# Fitting a minibinder to the strands of an OB-fold protein

A phenylalanine offers its aromatic ring among the β-strands of a Zn-ribbon domain-containing OB-fold protein, the target of this design. Near it lie an open strand edge and a positively charged arginine.

Target sequence: MKNRRMIKMSEEKEITLRNYFDFLAKDKLMGSKCKKCGEVFVPPKKICNKCQSTELEWIEFSGKGTLATYSLIHVGARYFSAQGYRMGKPYCFGVIKLEEGPRVSAHVVGPSKEWEFDPANFKVGMPLKKKIIKVEIEGREPSFDLGFEPV

Starting minibinder: MTREDIDDAILLLRPFGPDFVYQDKNGRWRENADLPKDVKIEFILESGLVLTFDEVIEELNRALQ

Co-folded model of the target and the binder:
Amino acid sequence: MKNRRMIKMSEEKEITLRNYFDFLAKDKLMGSKCKKCGEVFVPPKKICNKCQSTELEWIEFSGKGTLATYSLIHVGARYFSAQGYRMGKPYCFGVIKLEEGPRVSAHVVGPSKEWEFDPANFKVGMPLKKKIIKVEIEGREPSFDLGFEPV
Amino acid sequence: MTREDIDDAILLLRPFGPDFVYQDKNGRWRENADLPKDVKIEFILESGLVLTFDEVIEELNRALQ
């Protein structure tokens, strides 16, 4: 039986991007919900863009959604070396319509590199579920990013 | 482009900012540097329209008018 006290404590943490990524490391996709108007934000916001209230609370998303607009990125070796950018082999960066309503952008990955290299495998409307991506850089502590994969 | 297409395109540009694209003080989308020649990007909109990087920026700026 999981300890429910831990769940309540995590819900009381300050709404910050640091805590958002700490939740991702625990396989939790969190956002914020305005207590005044009900507007929902992912990644979380401290101030509601709709009504300007500062009274927001954490909300957990299921991690289920569908692929909306997306980009297919074709990158040569020179791009990786010249940019200092942390895109190993970026193939699909998509907008995901979460079942709770909001939209979020993230990498869309597949069961293999061969699958990801085939653009025919990506389709608007395809069902996706969250897939937390561990990012390892030599000389740094691991970090975790939001991603999605086919259901 | 629909309003949703515009909002989605903005979300898809986040990995490129501010090194390659940014929004100036008047709200116009500007290219800060050209993409490397060995980088090609296809944006597939919910409507099925396929745009290049430069075409997305042009469409975003057209929507400001």

The binder lays its first helix across the target's Phe93, Val95 and Arg103, and pairs its third strand with the target strand containing Tyr70, Leu72 and His74. Below, residues numbered up to 65 belong to the binder and higher numbers to the target. All structures and changes in binding are computed, not measured. Each variant is made from, and compared with, the best design so far, called the template.

## 1. D8S

Asp8, in the binder's first helix, hydrogen-bonds to target Thr69, lies against Thr69 and Val95, and forms a salt bridge with Arg103. When binding is assessed for D8S, the variant is predicted to bind less strongly than the template.

Serine keeps the packing but offers Arg103 only a neutral hydrogen bond. The bond to Thr69 disappears, as does the salt bridge from Glu4. Negative charge probably matters here, and Asp8 stays.

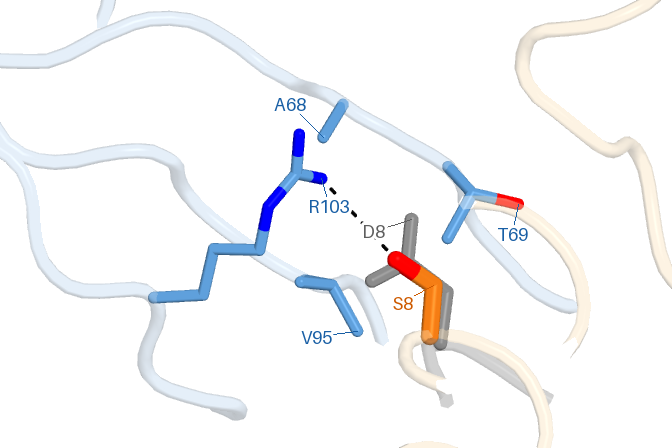
D8S is shown near Thr69, Val95 and Arg103, with the old side chain gray, the new one orange and target residues blue. Dashes in these pictures mark polar contacts in a single prediction; the discussion ignores those that don't recur across predictions.

## 2. D38E

Asp38, in a binder loop, touches target Gly76 and shares a backbone hydrogen bond with it. The binder with D38E should bind about as avidly as the template.

The longer glutamate reaches Arg78 for a salt bridge but gives up Gly76. The exchange appears even, and the template is unchanged.

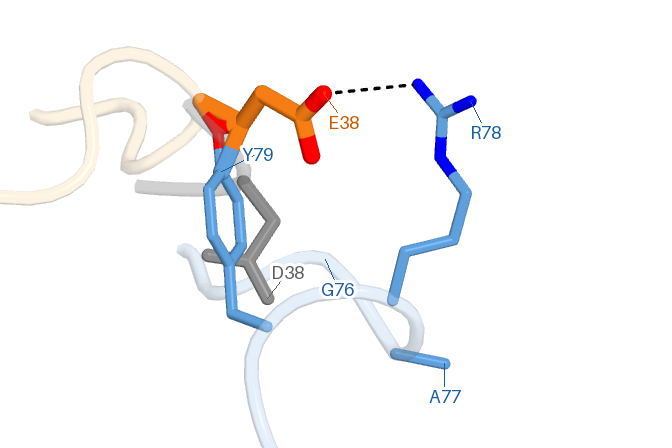
D38E is shown beside target Gly76, Arg78 and Tyr79.

## 3. E4H and L11H

In the helix, Glu4 forms a salt bridge with target Arg103, while Leu11 rests against Val95 and Arg103 and hydrogen-bonds through backbone to Ser105. Together, E4H and L11H are predicted to weaken binding.

His4 finds no lasting partner. His11 touches Val95 and bonds to Ser105 but leaves Arg103. Reduced contact with that arginine is a plausible cause, though the mutations cannot be separated. Neither is kept.

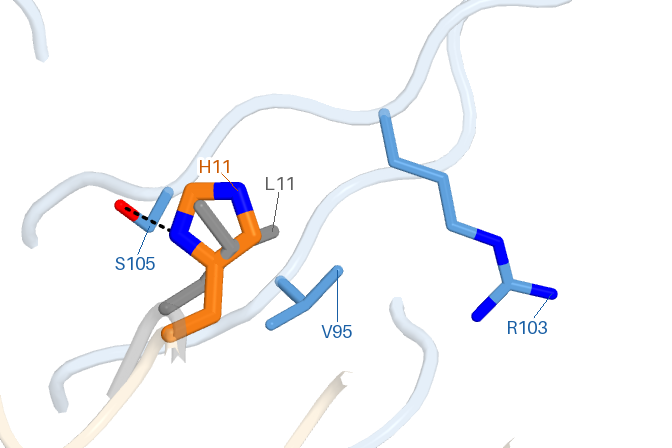
L11H is shown with target Val95, Arg103 and Ser105.

## 4. I44A

Ile44, in the third strand, pairs its backbone with target Tyr70 and sets its side chain against Tyr70 and Leu72. The I44A variant is computed to bind far less strongly than the template.

Alanine preserves the backbone bond and contact with Tyr70 but cannot reach Leu72. Asp8 and Glu46 also lose their hydrogen bonds to Thr69. Strand pairing evidently needs support from a substantial hydrophobic side chain, so Ile44 stays.

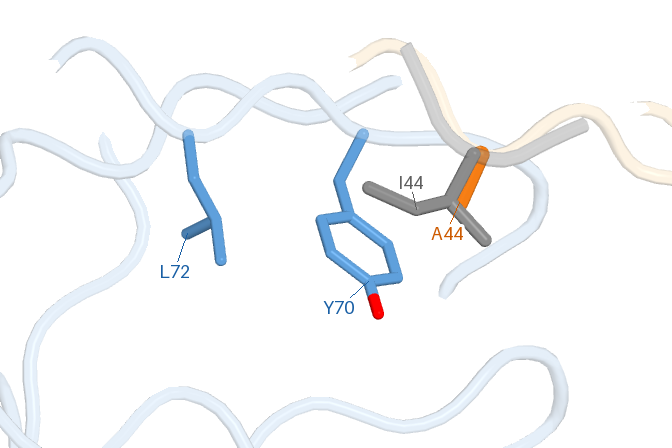
I44A is shown against target Tyr70 and Leu72.

## 5. E42H, L45S and E46K

Glu42 pairs its backbone with target Leu72, and Leu45 grazes Thr69 and Val124. Glu46, just past the strand, touches Ala68, bonds to Thr69 and forms salt bridges with Lys97 and Arg103. The binder with E42H, L45S and E46K should bind less avidly than the template.

His42 and Ser45 behave much like their predecessors. Lys46, however, loses the glutamate's contacts and brings positive charge close to Arg103. Repulsion is a likely contributor, although it is not tested alone. The variant is set aside.

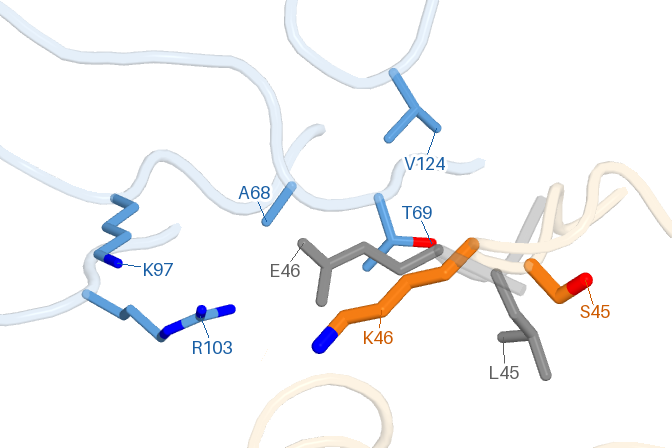
E46K and L45S are shown near target Thr69, Lys97, Arg103 and Val124.

## 6. E42K and L45A

These mutations revisit Glu42, the backbone partner of target Leu72, and Leu45, at the fringe of Thr69 and Val124. The pair is predicted to weaken binding.

Lys42 maintains the pairing, and Ala45 remains a marginal contact. Elsewhere, Pro36 and Val39 leave Tyr79, while Lys40 meets Met87. These shifts give no clear explanation, and the template stands.

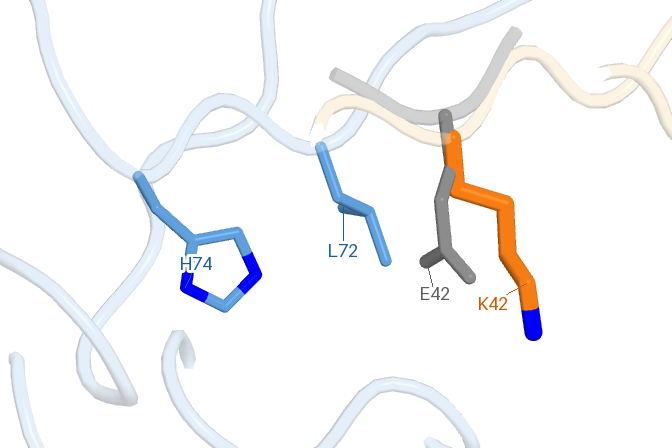
E42K is shown beside target Leu72 and His74.

## 7. D8R, L12M and V39S

Asp8 pairs with target Arg103, and the loop residue Val39 touches Tyr79. Leu12, in the helix, nestles among Thr69, Tyr70, Phe93, Gly94 and Val95. With D8R, L12M and V39S, the variant is predicted to bind far less strongly than the template.

No reliable bound arrangement emerges, so new contacts cannot be described. An arginine facing Arg103 would be expected to repel it, but any of the mutations may contribute. All are discarded.

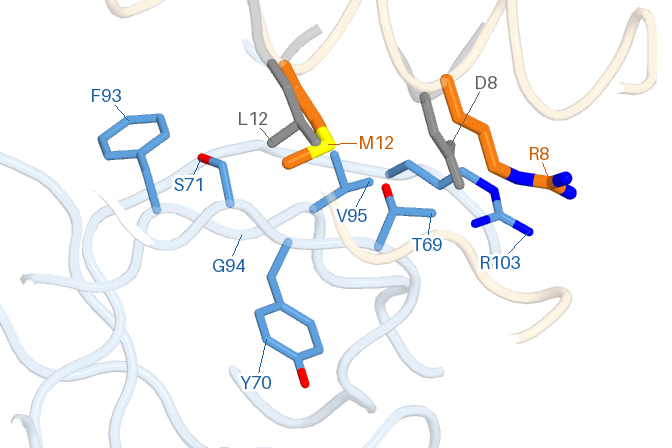
L12M and D8R are shown with target Thr69, Phe93, Val95 and Arg103.

## 8. D8L, L12F and P36I

Asp8 and Leu12 normally cover target Thr69 and Val95, while Pro36 touches Tyr79 from a loop. The binder with D8L, L12F and P36I should bind far less avidly than the template.

Its placement on the target is again uncertain. Leucine cannot supply the aspartate's charge, and phenylalanine may crowd the space around Gly94, but these remain conjectures. The template is retained.

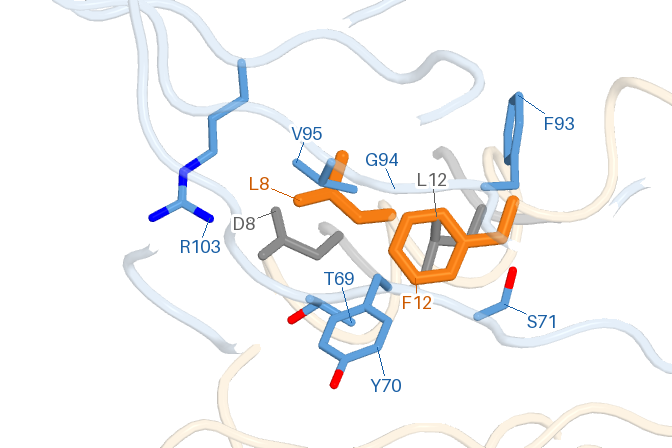
L12F and D8L are shown near Thr69, Phe93, Val95 and Arg103, with the variant laid onto the template's pose.

## 9. F20L

Phe20, in a binder loop, leans against target Gln83. F20L is predicted to have essentially no effect on binding.

Leucine makes no persistent contact with the target, suggesting that the contact with Gln83 contributes little. With nothing gained, Phe20 stays.

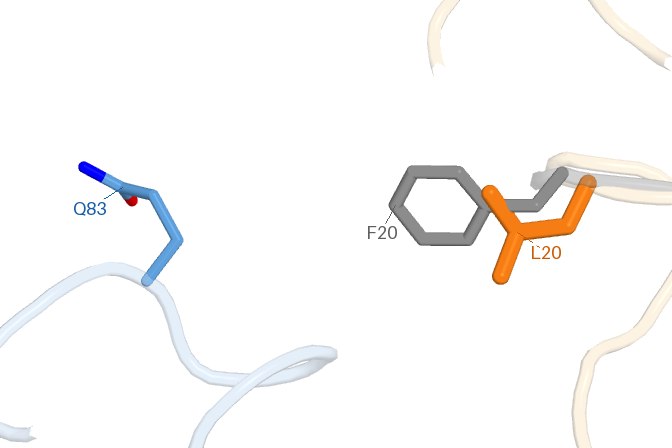
F20L is shown near target Gln83.

## 10. F43L

Phe43, in the third strand, covers target Ser71. The F43L variant is computed to bind less strongly than the template.

Leucine only brushes Tyr70 and Ser71. The broad aromatic ring probably fills the space over the small serine more completely, and it is retained.

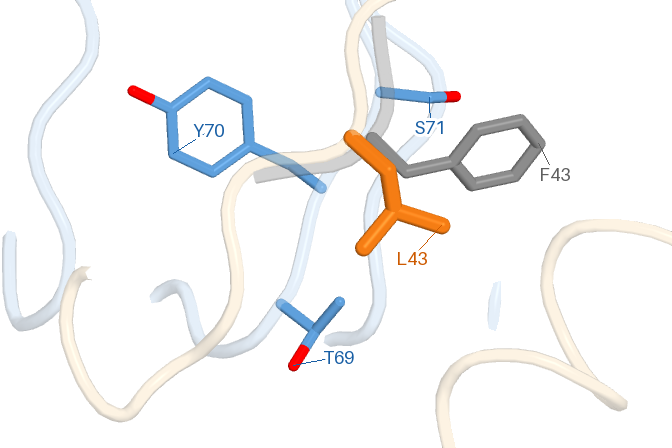
F43L is shown beside target Thr69, Tyr70 and Ser71.

## 11. L12W

Leu12, which fills the space between target Thr69, Tyr70, Phe93, Gly94 and Val95, now changes alone. The binder with L12W should bind less avidly than the template.

Tryptophan lies against Ser71 and Phe93, hydrogen-bonding to Ser71 and the Phe93 backbone, but abandons the leucine's other neighbors. The indole seems too large for the original niche, and its new bonds apparently do not repay the lost fit. Leu12 stays.

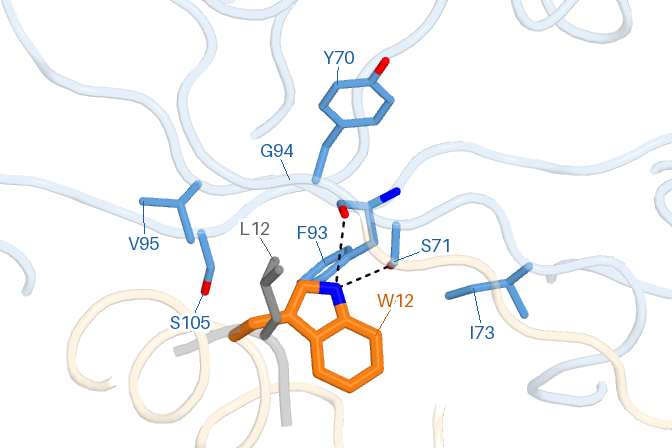
L12W is shown among target Tyr70, Ser71, Phe93, Gly94 and Val95.

## 12. F16I, Y22K and E31P

Phe16, in the helix, just reaches target Ile73 and Tyr85. Tyr22 and Glu31, in the first and second strands, have no regular target partners. Together, F16I, Y22K and E31P are predicted to improve binding.

Ile16 settles against Phe93, while Lys22 and Pro31 make no stable contact. Leu11 gains Val104 and Phe20 meets Ile73, although Pro36 and Val39 leave Tyr79. Closer hydrophobic packing may explain the gain, but the mutations outside the interface could also act through the binder's fold. All three enter the template.

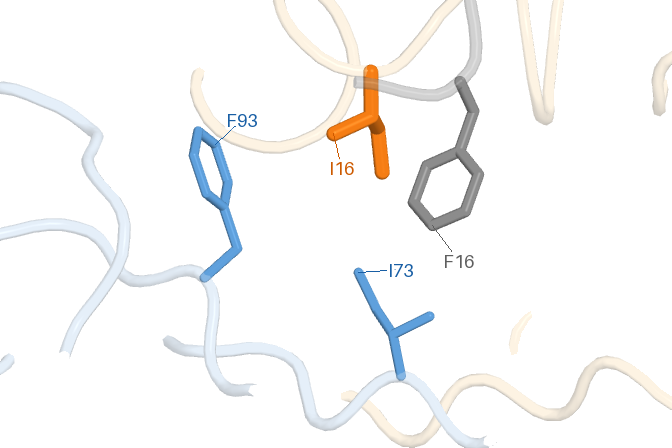
F16I is shown with target Ile73 and Phe93.

## 13. E4Y, L11N and F43I

Glu4 pairs with target Arg103, Leu11 lies across Val95, Arg103 and Val104, and Phe43 covers Ser71. With E4Y, L11N and F43I, the variant is predicted to bind far less strongly than the template.

Ile43 still meets Ser71, but Tyr4 has no steady partner and Asn11 merely skims Phe93 and Ser105. As with the histidines in variant 3, losing a salt bridge together with hydrophobic cover probably loosens the helix. None is kept.

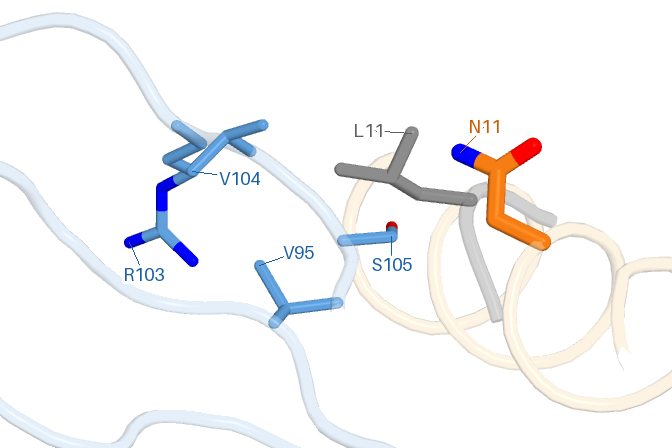
L11N is shown near target Val95, Arg103, Val104 and Ser105.

## 14. P15S, I16V and L45E

In this template, Pro15 and Ile16 both rest against target Phe93, and Leu45 against Thr69. The binder with P15S, I16V and L45E should bind far less avidly than the template.

Ser15 trades Phe93 for a hydrogen bond to Ser105, Val16 keeps Phe93, and Glu45 scarcely reaches Thr69. Leu12 also slips from Thr69 and Val95 toward Ser71. Smaller or more polar side chains may let the helix shift, though no single mutation can be blamed. The template stands.

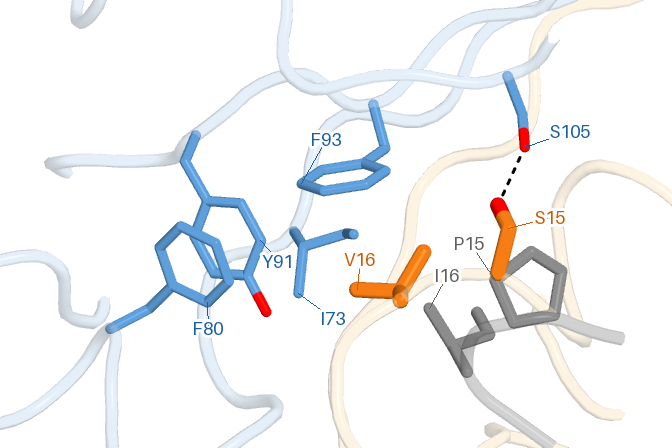
I16V and P15S are shown around target Ile73, Phe93 and Ser105.

## 15. D5N and K40V

Asp5, in the helix, lightly touches target Thr69. Lys40, in the third strand, lies against His74 and pairs with its backbone. D5N with K40V is predicted to weaken binding greatly.

The variant has no dependable position on the target, leaving no contacts to explain the loss. Both mutations are dropped.

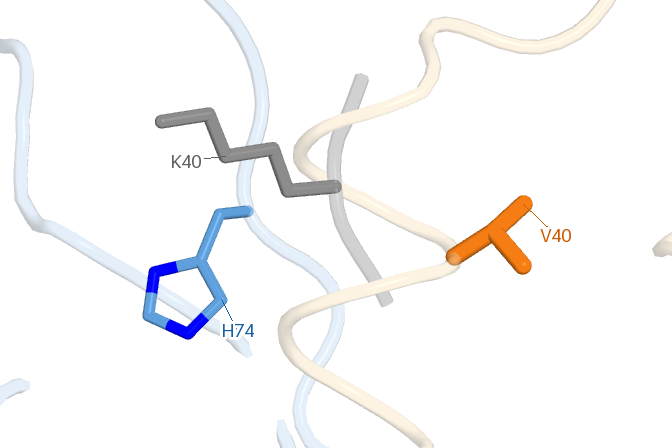
K40V is shown near His74, with the variant laid onto the template's pose.

## 16. E4M and K40I

Glu4 supplies a salt bridge to target Arg103, and Lys40 adjoins His74. The variant with E4M and K40I is computed to bind far less strongly than the template.

Again, no trustworthy complex is obtained. This variant and the previous one both put a β-branched residue at position 40, hinting that the long, flexible lysine is preferred. However, methionine also removes the charge at position 4, so the cause is unresolved. The template is unchanged.

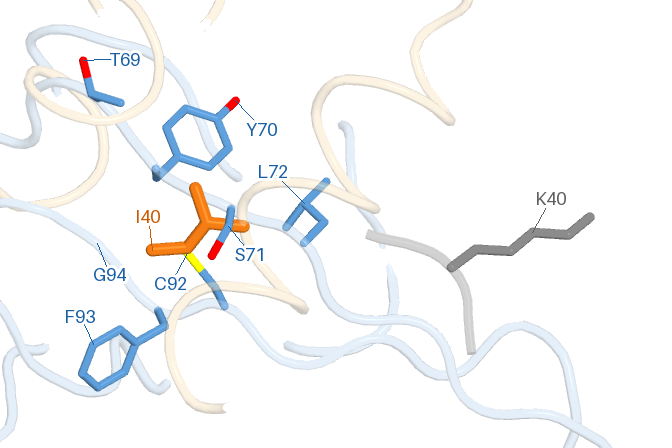
K40I is shown with Tyr70, Ser71, Leu72 and Phe93, with the variant laid onto the template's pose.

## 17. L45F

Leu45, in the third strand, lies against target Thr69. The binder with L45F should bind more avidly than the template.

Phenylalanine has the same partner, so the contacts alone do not explain the gain. Its larger face may cover Thr69 better or steady the strand, consistent with the poorer predictions for variants carrying serine, alanine or glutamate here. Phe45 joins the template.

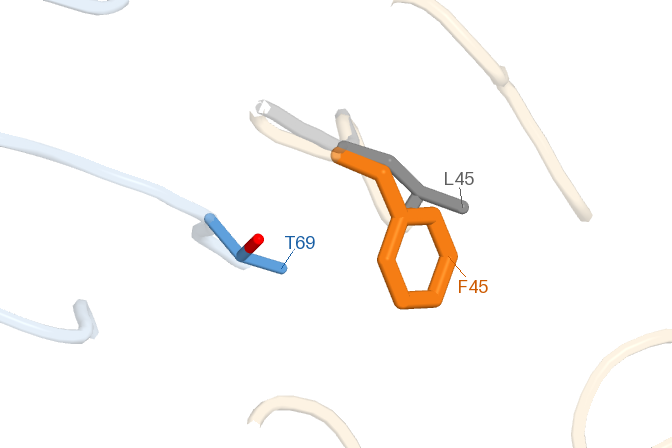
L45F is shown against target Thr69.

## 18. P15H and N32D

Pro15 touches target Phe93, while the loop residue Asn32 has no lasting target contact. P15H with N32D is predicted to improve binding.

His15 lies against Phe93 and Ser105 and hydrogen-bonds to the serine. Leu11 exchanges its own hydrogen bond to Ser105 for packing, and Asp32 remains unengaged. Unlike Ser15 in variant 14, histidine bonds to Ser105 without surrendering Phe93. That is a plausible advantage, although N32D may contribute. Both are kept.

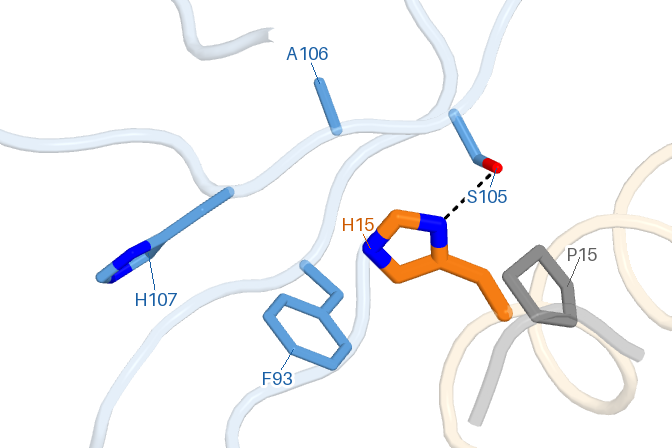
P15H is shown with target Phe93, Ser105, Ala106 and His107.

## The resulting design

The best design carries P15H, F16I, Y22K, E31P, N32D and L45F. It is predicted to bind far more strongly than the starting design, with a confidently modelled interface.

Final sequence: MTREDIDDAILLLRHIGPDFVKQDKNGRWRPDADLPKDVKIEFIFESGLVLTFDEVIEELNRALQ

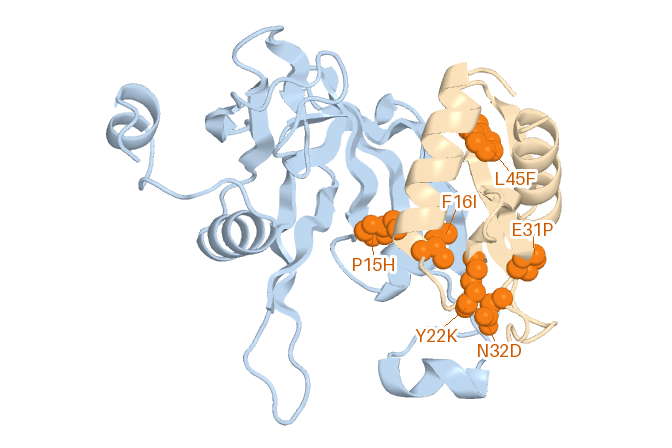
The final complex is shown with the target pale blue, the binder pale orange and side chains that differ from the start as orange spheres.

## What the target wants

The predictions favor a binder that combines strand pairing with close side-chain packing. Binder positions 40, 42 and 44 pair with the backbone of target His74, Leu72 and Tyr70. Along this strand, the preferred residues are isoleucine at 44, large enough to reach Leu72, and phenylalanine at 43 and 45, over Ser71 and Thr69. Lysine is the safer choice at 40.

On the helix, the predictions favor leucines at 11 and 12 over Val95 and its neighbors. Histidine at 15 and isoleucine at 16 accompany gains and both meet Phe93, with the histidine also bonding to Ser105. Acidic residues at 4, 8 and 46 complement Arg103. Of these helix and charge preferences, only those at 8 and 12 are tested by single mutations.

The changes to avoid are removing negative charge or adding positive charge near Arg103, shrinking the hydrophobic side chains of the paired strand, and putting a bulky ring at 12. A new hydrogen bond is unlikely to improve predicted binding when it costs a well-fitted hydrophobic contact.